# Recognition of a RelE/ParE family toxin by a nanobody

## The target face and the starting loops

The target is a type II toxin-antitoxin system RelE/ParE family toxin from a Caldilineaceae bacterium, and the binder is a nanobody of 116 residues. Everything reported here about structure and binding is computed, and none of it has been measured at the bench.

Target sequence: MFRLAWSKEVLNYLKDNQGLINQLELAFADLRQSSSGLPPYGIVDEGIGADHYIWRIHGHAILIRKGVDHGHPKLWSEAIKPIAPDFFE

Starting binder sequence: EVKLVESGGGLVQPGGSLRLSCAASGSGSSLDDMGWYRQTPGKQRDLVADITSKGHTAYGDSVKGRFTISRDNTKNTVYLQMNSLKPEDTAVYYCYGARRGSRDYWGQGTQVTVSS

Residues are numbered sequentially along each chain as shown, not by an antibody scheme.

The chemical problem is one of mixed character. The target offers greasy side chains (I43, I57, F87, F88), a positive charge at R56, an imidazole at H58, and exposed backbone from P39 to V44. Beside them runs a helical stretch containing L20, Q23, L26 and D30. A binder must cover the nonpolar patches without leaving polar groups unsatisfied. The starting nanobody places three acids here: D33 in CDR1 near target I43, D50 in CDR2 hydrogen-bonded to H58, and D104 in CDR3 in a salt bridge with R56. Y96 also hydrogen-bonds to R56, while R100 reaches the backbone of P39, Y41 and G42.

Each trial is compared with the current baseline. Mutations that come out ahead join it; all others are dropped.

## CDR2 beside the target helix

Trial 1 is A58Y, and it comes out ahead in the prediction, so Y58 enters the baseline. A58 touches target Q23 and H58. Y58 keeps H58, adds G19 and L20, and hydrogen-bonds to N17. The likely reason is size: a large aromatic side chain covers more of this surface than a methyl group can.

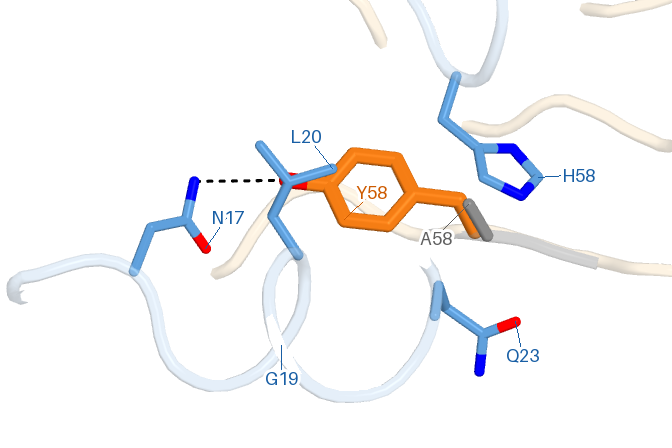
Close-up of A58Y near target residues N17, G19, L20, Q23 and H58, with the old side chain gray, the new one orange and the target's residues blue. Only one of the repeated predictions is pictured each time, with dashes for its possible hydrogen bonds; only those that persist from model to model count as bonds in the text.

## CDR1 and CDR3 around R56

Trial 2 combines D33G/Y96L, and its predicted affinity is lower than the baseline's. D33 makes only slight contact with target G42, I43 and R56, and G33 retains just a trace of I43. L96 loses the hydrogen bond of Y96 to R56 and finds no steady replacement. Leucine has no polar group to offer the arginine, which may contribute, though the pair cannot be separated.

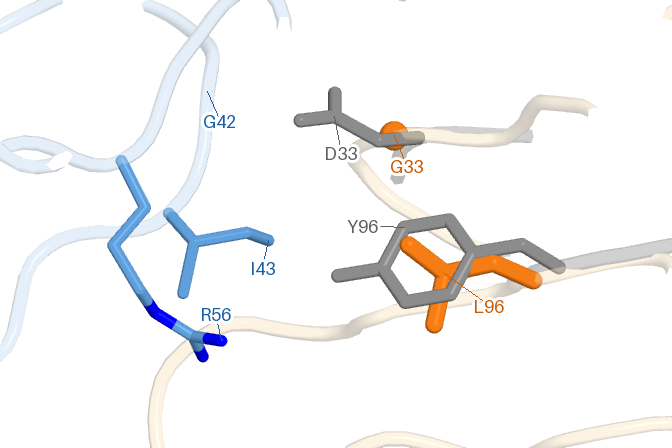
Close-up of D33G/Y96L near target residues G42, I43 and R56.

Trial 3, D33E/Y96F, scores below the baseline in the prediction. The E33 side chain gains a hydrogen bond to the backbone of target H58, and binder R45 gains contact with P85. F96, however, has no steady target contact. Phenylalanine lacks tyrosine's hydroxyl, so the lost bond to R56 is a plausible cost that the gains do not repay.

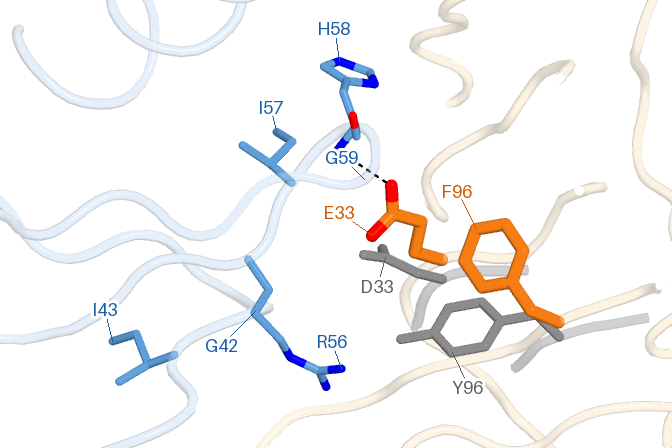
Close-up of D33E/Y96F near target residues G42, I43, R56, I57, H58 and G59.

Trial 4 is A98M/D104N, for which the predicted effect is negative. M98 stays against target I43, as A98 does. N104 gives up the salt bridge with R56 and sits against F87 instead, and the Y96 bond to R56 disappears as well. Around them, binder Y37 moves from P85 to F88, Q44 gains P85, and H56 exchanges Y41 for L26. Asparagine carries no charge to pair with the arginine, which probably matters here, but M98 may share the blame.

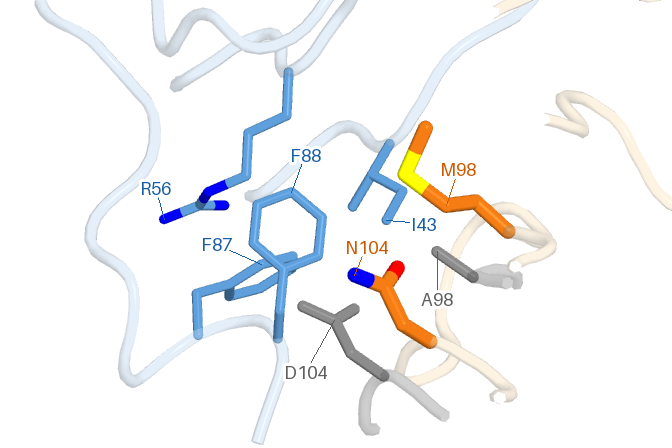
Close-up of A98M/D104N near target residues I43, R56, F87 and F88.

## Loops along the exposed backbone

Trial 5 is T52S/R100N, and it comes out behind in the prediction. S52 still touches target Y41. R100 hydrogen-bonds through its side chain to the backbone of P39, Y41 and G42 and lies against I43 and V44; N100 keeps I43 but bonds only to the backbone of V44. Y58 also loses G19. The shorter side chain at position 100 presumably reaches less of the target, although the serine is not cleared.

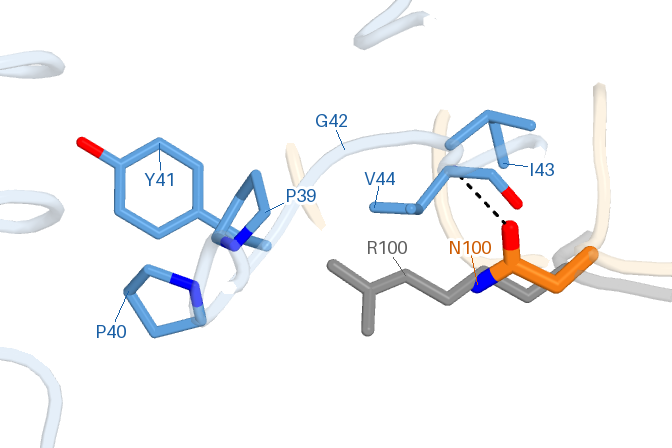
Close-up of R100N near target residues P39, P40, Y41, G42, I43 and V44.

Trial 6 tests D32N alone, and predicted affinity is again lower. D32 rests against target I43, and so does N32. The contacts therefore do not explain the loss; the change removes a negative charge, but nothing shows what that charge was doing.

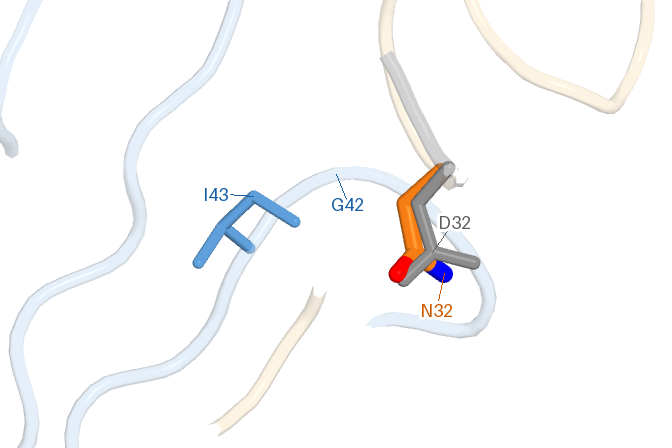
Close-up of D32N near target residues G42 and I43.

## CDR1 and CDR2 over the central strands

Trial 7, D33T/D50Q, scores far below the baseline in the prediction. D50 bonds to both the side chain and the backbone of target H58 and lies against it. With Q50 and T33 in place, the model no longer settles on a reliable placement, so there are no new contacts to interpret. Losing the acid beside H58 is a reasonable suspect, but T33 changes at the same time.

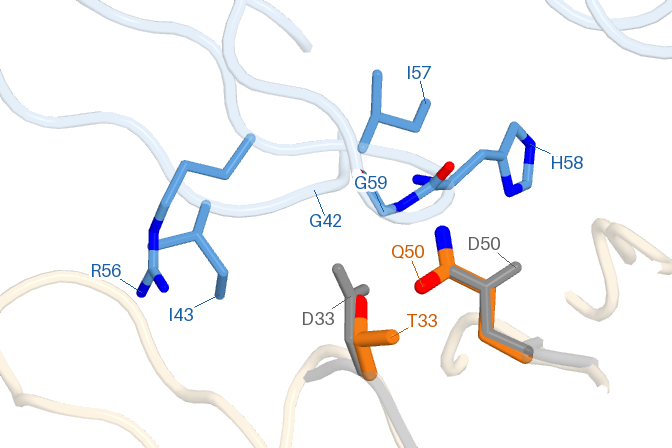
Close-up of D33T/D50Q near target residues G42, I43, R56, I57, H58 and G59, with the variant laid onto the earlier design's pose.

Trial 8 pairs D33F/T57P. The predicted effect is positive, and both mutations are carried forward. F33 lies against target G42 and I57, where D33 had only slight contacts. P57 grazes Q23, much as T57 grazed Q23 and H58. The whole pose shifts: D32 now meets Y41, Y37 moves from P85 to F88, and Q44 picks up P85, while K54 and H56 leave Y41. An aromatic ring plausibly suits nonpolar I57 better than a charged side chain does, yet P57 and the shift may also contribute.

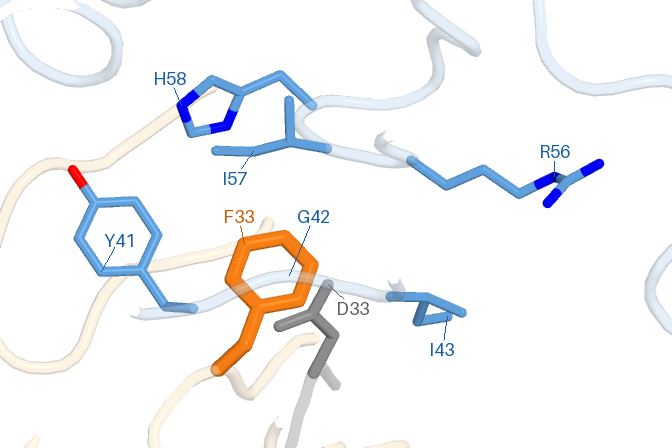
Close-up of D33F near target residues Y41, G42, I43, R56, I57 and H58.

## The edges of CDR2 and CDR3

In trial 9, H56A/A98T, predicted affinity is far lower. In the shifted pose H56 sits against target L26; A56 only grazes L26 and Q23. T98 touches G42, whereas A98 had slight contact with G42 and I43, and F33 gains Y41. Alanine is too small to replace the histidine's contact, which may account for part of the drop, but the two mutations remain entangled.

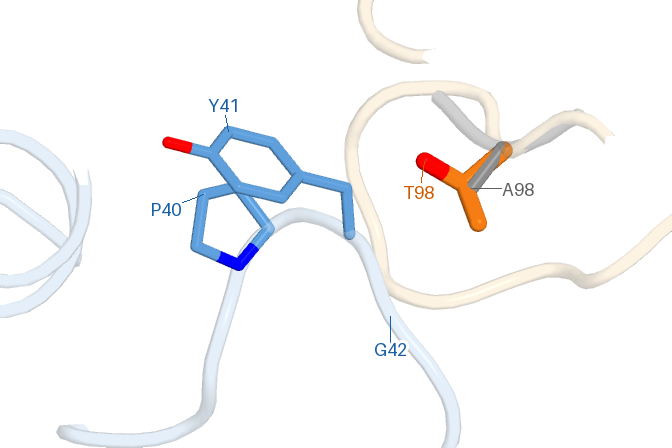
Close-up of A98T near target residues P40, Y41 and G42, with the old binder laid onto the new pose.

## CDR1 and CDR3 along the strand edge

Trial 10 joins D32N/D104V and comes out ahead in the prediction, so N32 and V104 enter the baseline. N32 keeps target Y41 and adds side-chain hydrogen bonds to the backbone of P40 and G42. D104, which in this pose no longer pairs with R56 and only grazes I43, gives way to V104, which contacts I43 and F87. G101 and S102 also form backbone-to-backbone hydrogen bonds with V44. A nonpolar side chain probably fits the I43 and F87 surface better than an acid without a partner. D32N came out behind when tried alone in the earlier pose, so its value appears to depend on context.

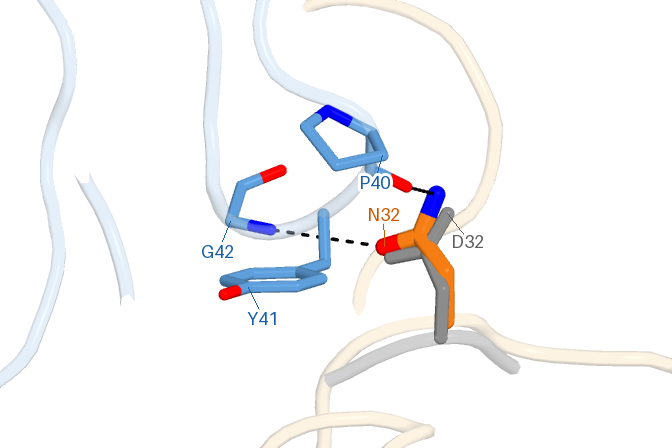
Close-up of D32N near target residues P40, Y41 and G42.

Trial 11 is A98P/S102G, which scores above the baseline in the prediction and replaces it. P98 makes firmer contact with target I43 than A98 did, and Y96 now reaches I43 too. G102 keeps the backbone hydrogen bond with V44, though G101 loses its own. Greater nonpolar cover of I43 is a likely benefit, but the trial does not divide the credit.

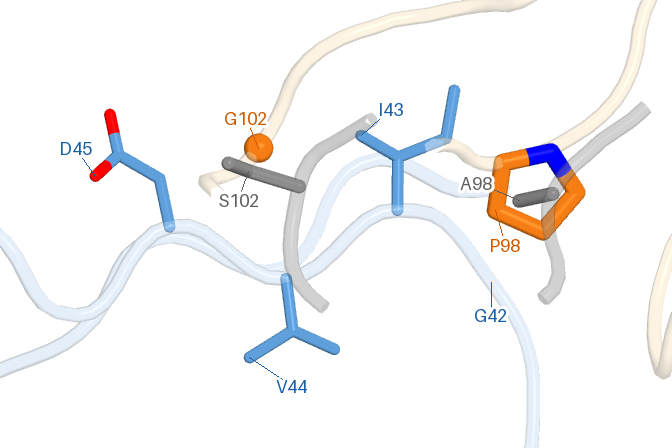
Close-up of A98P/S102G near target residues G42, I43, V44 and D45.

## Positions 50 and 96

Trial 12, D50N/Y96V, falls far behind in the prediction. Before the change, D50 holds target H58 and Y96 touches I43. Afterward the model gives no trustworthy placement for either replacement. Asparagine is close to aspartate in size but uncharged, so charge at position 50 may be important; V96 keeps this from being a clean test.

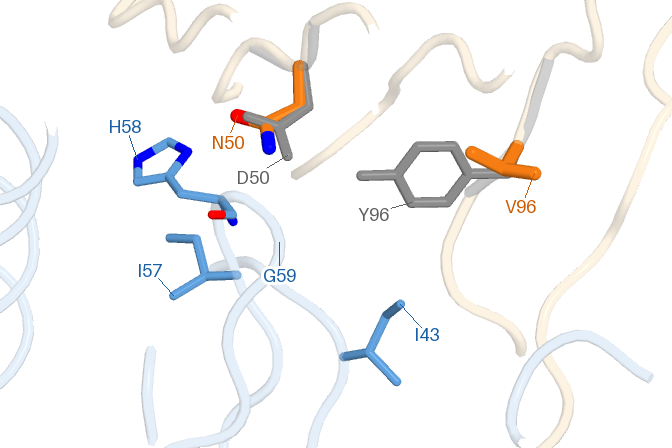
Close-up of D50N/Y96V near target residues I43, I57, H58 and G59, with the variant laid onto the earlier design's pose.

## CDR2 and the phenylalanine patch

Trial 13 is T52I/V104I, and its predicted effect is strongly negative. I52 still meets target Y41, and I104 adds F88 to I43 and F87. P57 even gains a hydrogen bond from its backbone to Q23. Against this, N32 loses its bond to the backbone of G42, and K54 loses contact with D30. These losses hardly seem to explain so large a drop.

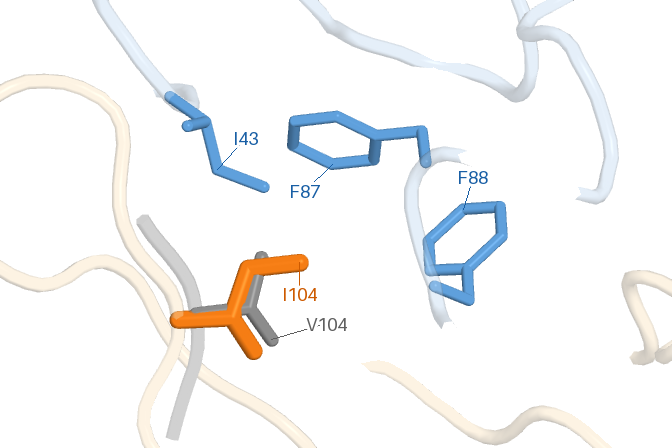
Close-up of V104I near target residues I43, F87 and F88.

Trial 14 brings Y58A/G102S, with predicted affinity far lower than the baseline's. A58 keeps target Q23 and H58 but loses L20. S102 touches D45 and gives up the backbone hydrogen bond with V44. The small alanine covers less of the helix, a probable cost, while the lost backbone bond may be another.

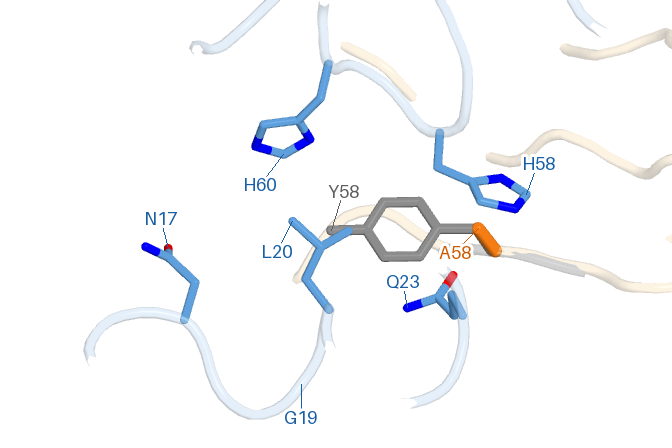
Close-up of Y58A near target residues N17, G19, L20, Q23, H58 and H60.

Trial 15 tests Y58F by itself, and the prediction is essentially unchanged; the baseline keeps Y58. Both side chains touch target L20, Q23 and H58. In this pose the aromatic ring seems to do the work, and the hydroxyl appears dispensable.

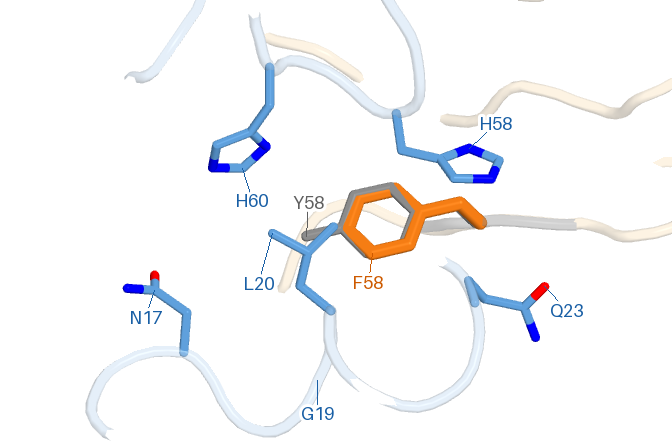
Close-up of Y58F near target residues N17, G19, L20, Q23, H58 and H60.

## The loop tips facing H58 and I43

Trial 16 is F33H/D50G, and it scores far below the baseline in the prediction. F33 covers target G42 and I57, and D50 bonds to H58; with H33 and G50, no dependable pose emerges. Glycine has no side chain with which to hold H58, a likely factor, though the more polar H33 may add to the damage.

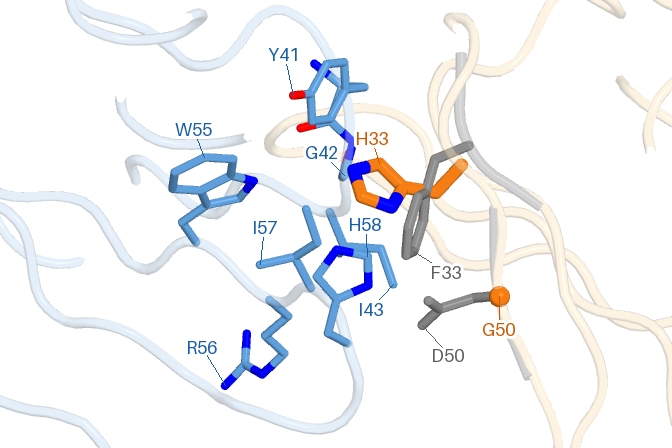
Close-up of F33H/D50G near target residues Y41, G42, I43, W55, R56, I57 and H58, with the variant laid onto the earlier design's pose.

Trial 17 changes only P98T, and it comes out far behind in the prediction. T98 still touches target I43, but the surroundings loosen: N32 loses the backbone of G42, G102 loses its backbone bond with V44, and V104 loses F87. Threonine is more polar than proline, which may suit this greasy spot poorly. Here the drop belongs to position 98 alone.

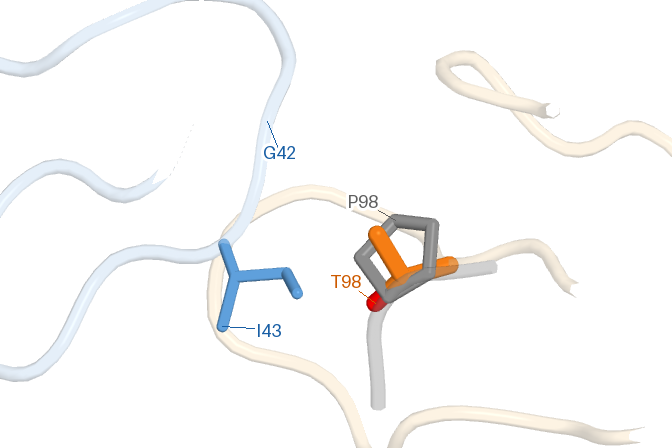
Close-up of P98T near target residues G42 and I43.

Trial 18, T52L/P57Y, has lower predicted affinity than the baseline. L52 stays on target Y41, and Y57 only grazes Q23, as P57 does. Y58 gains a hydrogen bond to N17 but loses Q23, while N32 loses the backbone of G42 and K54 loses D30. The added bulk may disturb these neighbors, but neither mutation can be singled out.

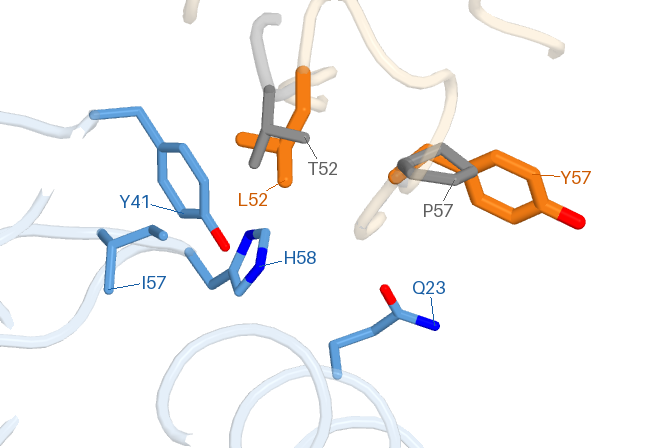
Close-up of T52L/P57Y near target residues Q23, Y41, I57 and H58.

The overall best is therefore the design from trial 11, which carries D32N, D33F, T57P, A58Y, A98P, S102G and D104V. Its predicted affinity is far higher than that of the starting nanobody.

Final binder sequence: EVKLVESGGGLVQPGGSLRLSCAASGSGSSLNFMGWYRQTPGKQRDLVADITSKGHPYYGDSVKGRFTISRDNTKNTVYLQMNSLKPEDTAVYYCYGPRRGGRVYWGQGTQVTVSS

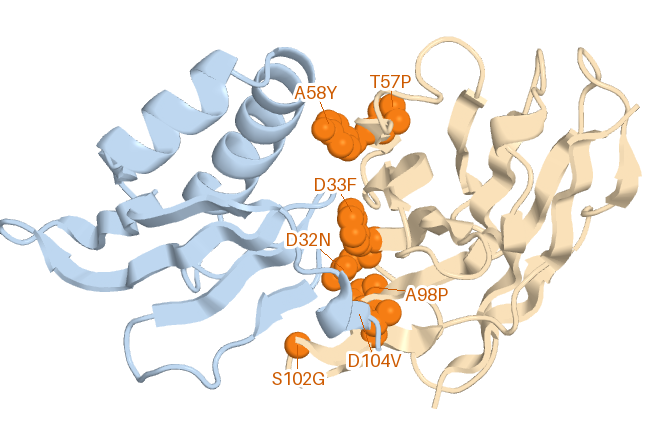
The whole final complex, with the target pale blue, the binder pale orange, and the side chains that differ from the start shown as orange spheres.

## What this target wants from a binder

The predictions favor a large aromatic side chain at position 58, against target L20, Q23 and H58. This is the best-isolated lesson: tyrosine improves on alanine, and phenylalanine does as well as tyrosine. They also favor proline at position 98 beside I43, where threonine alone costs a great deal.

An acid at position 50 looks important for holding H58. Glutamine, asparagine and glycine all coincide with loss of a reliable pose, but each arrived with a second mutation. Phenylalanine at 33, over G42 and I57, belongs to the best design, while glycine, glutamate, threonine and histidine appear only in losing pairs. Tyrosine at 96 and threonine at 52 are likewise best left alone on present evidence, with the same reservation.

Position 104 depends on the pose. An acid suits it when it can pair with R56; once the pose shifts, valine against I43 and F87 is favored, and the larger isoleucine offers no evident advantage. Asparagine at 32 is favored only in the shifted pose, where it reaches the backbone of P40 and G42. Glycine at 102 accompanies a backbone hydrogen bond with V44 that is worth preserving.

What the predictions advise against is trimming the aromatic cover over the helix, placing threonine beside I43, or giving up the acid that faces H58. They also caution against judging a mutation by its new contacts alone, since several trials gain contacts and still come out behind.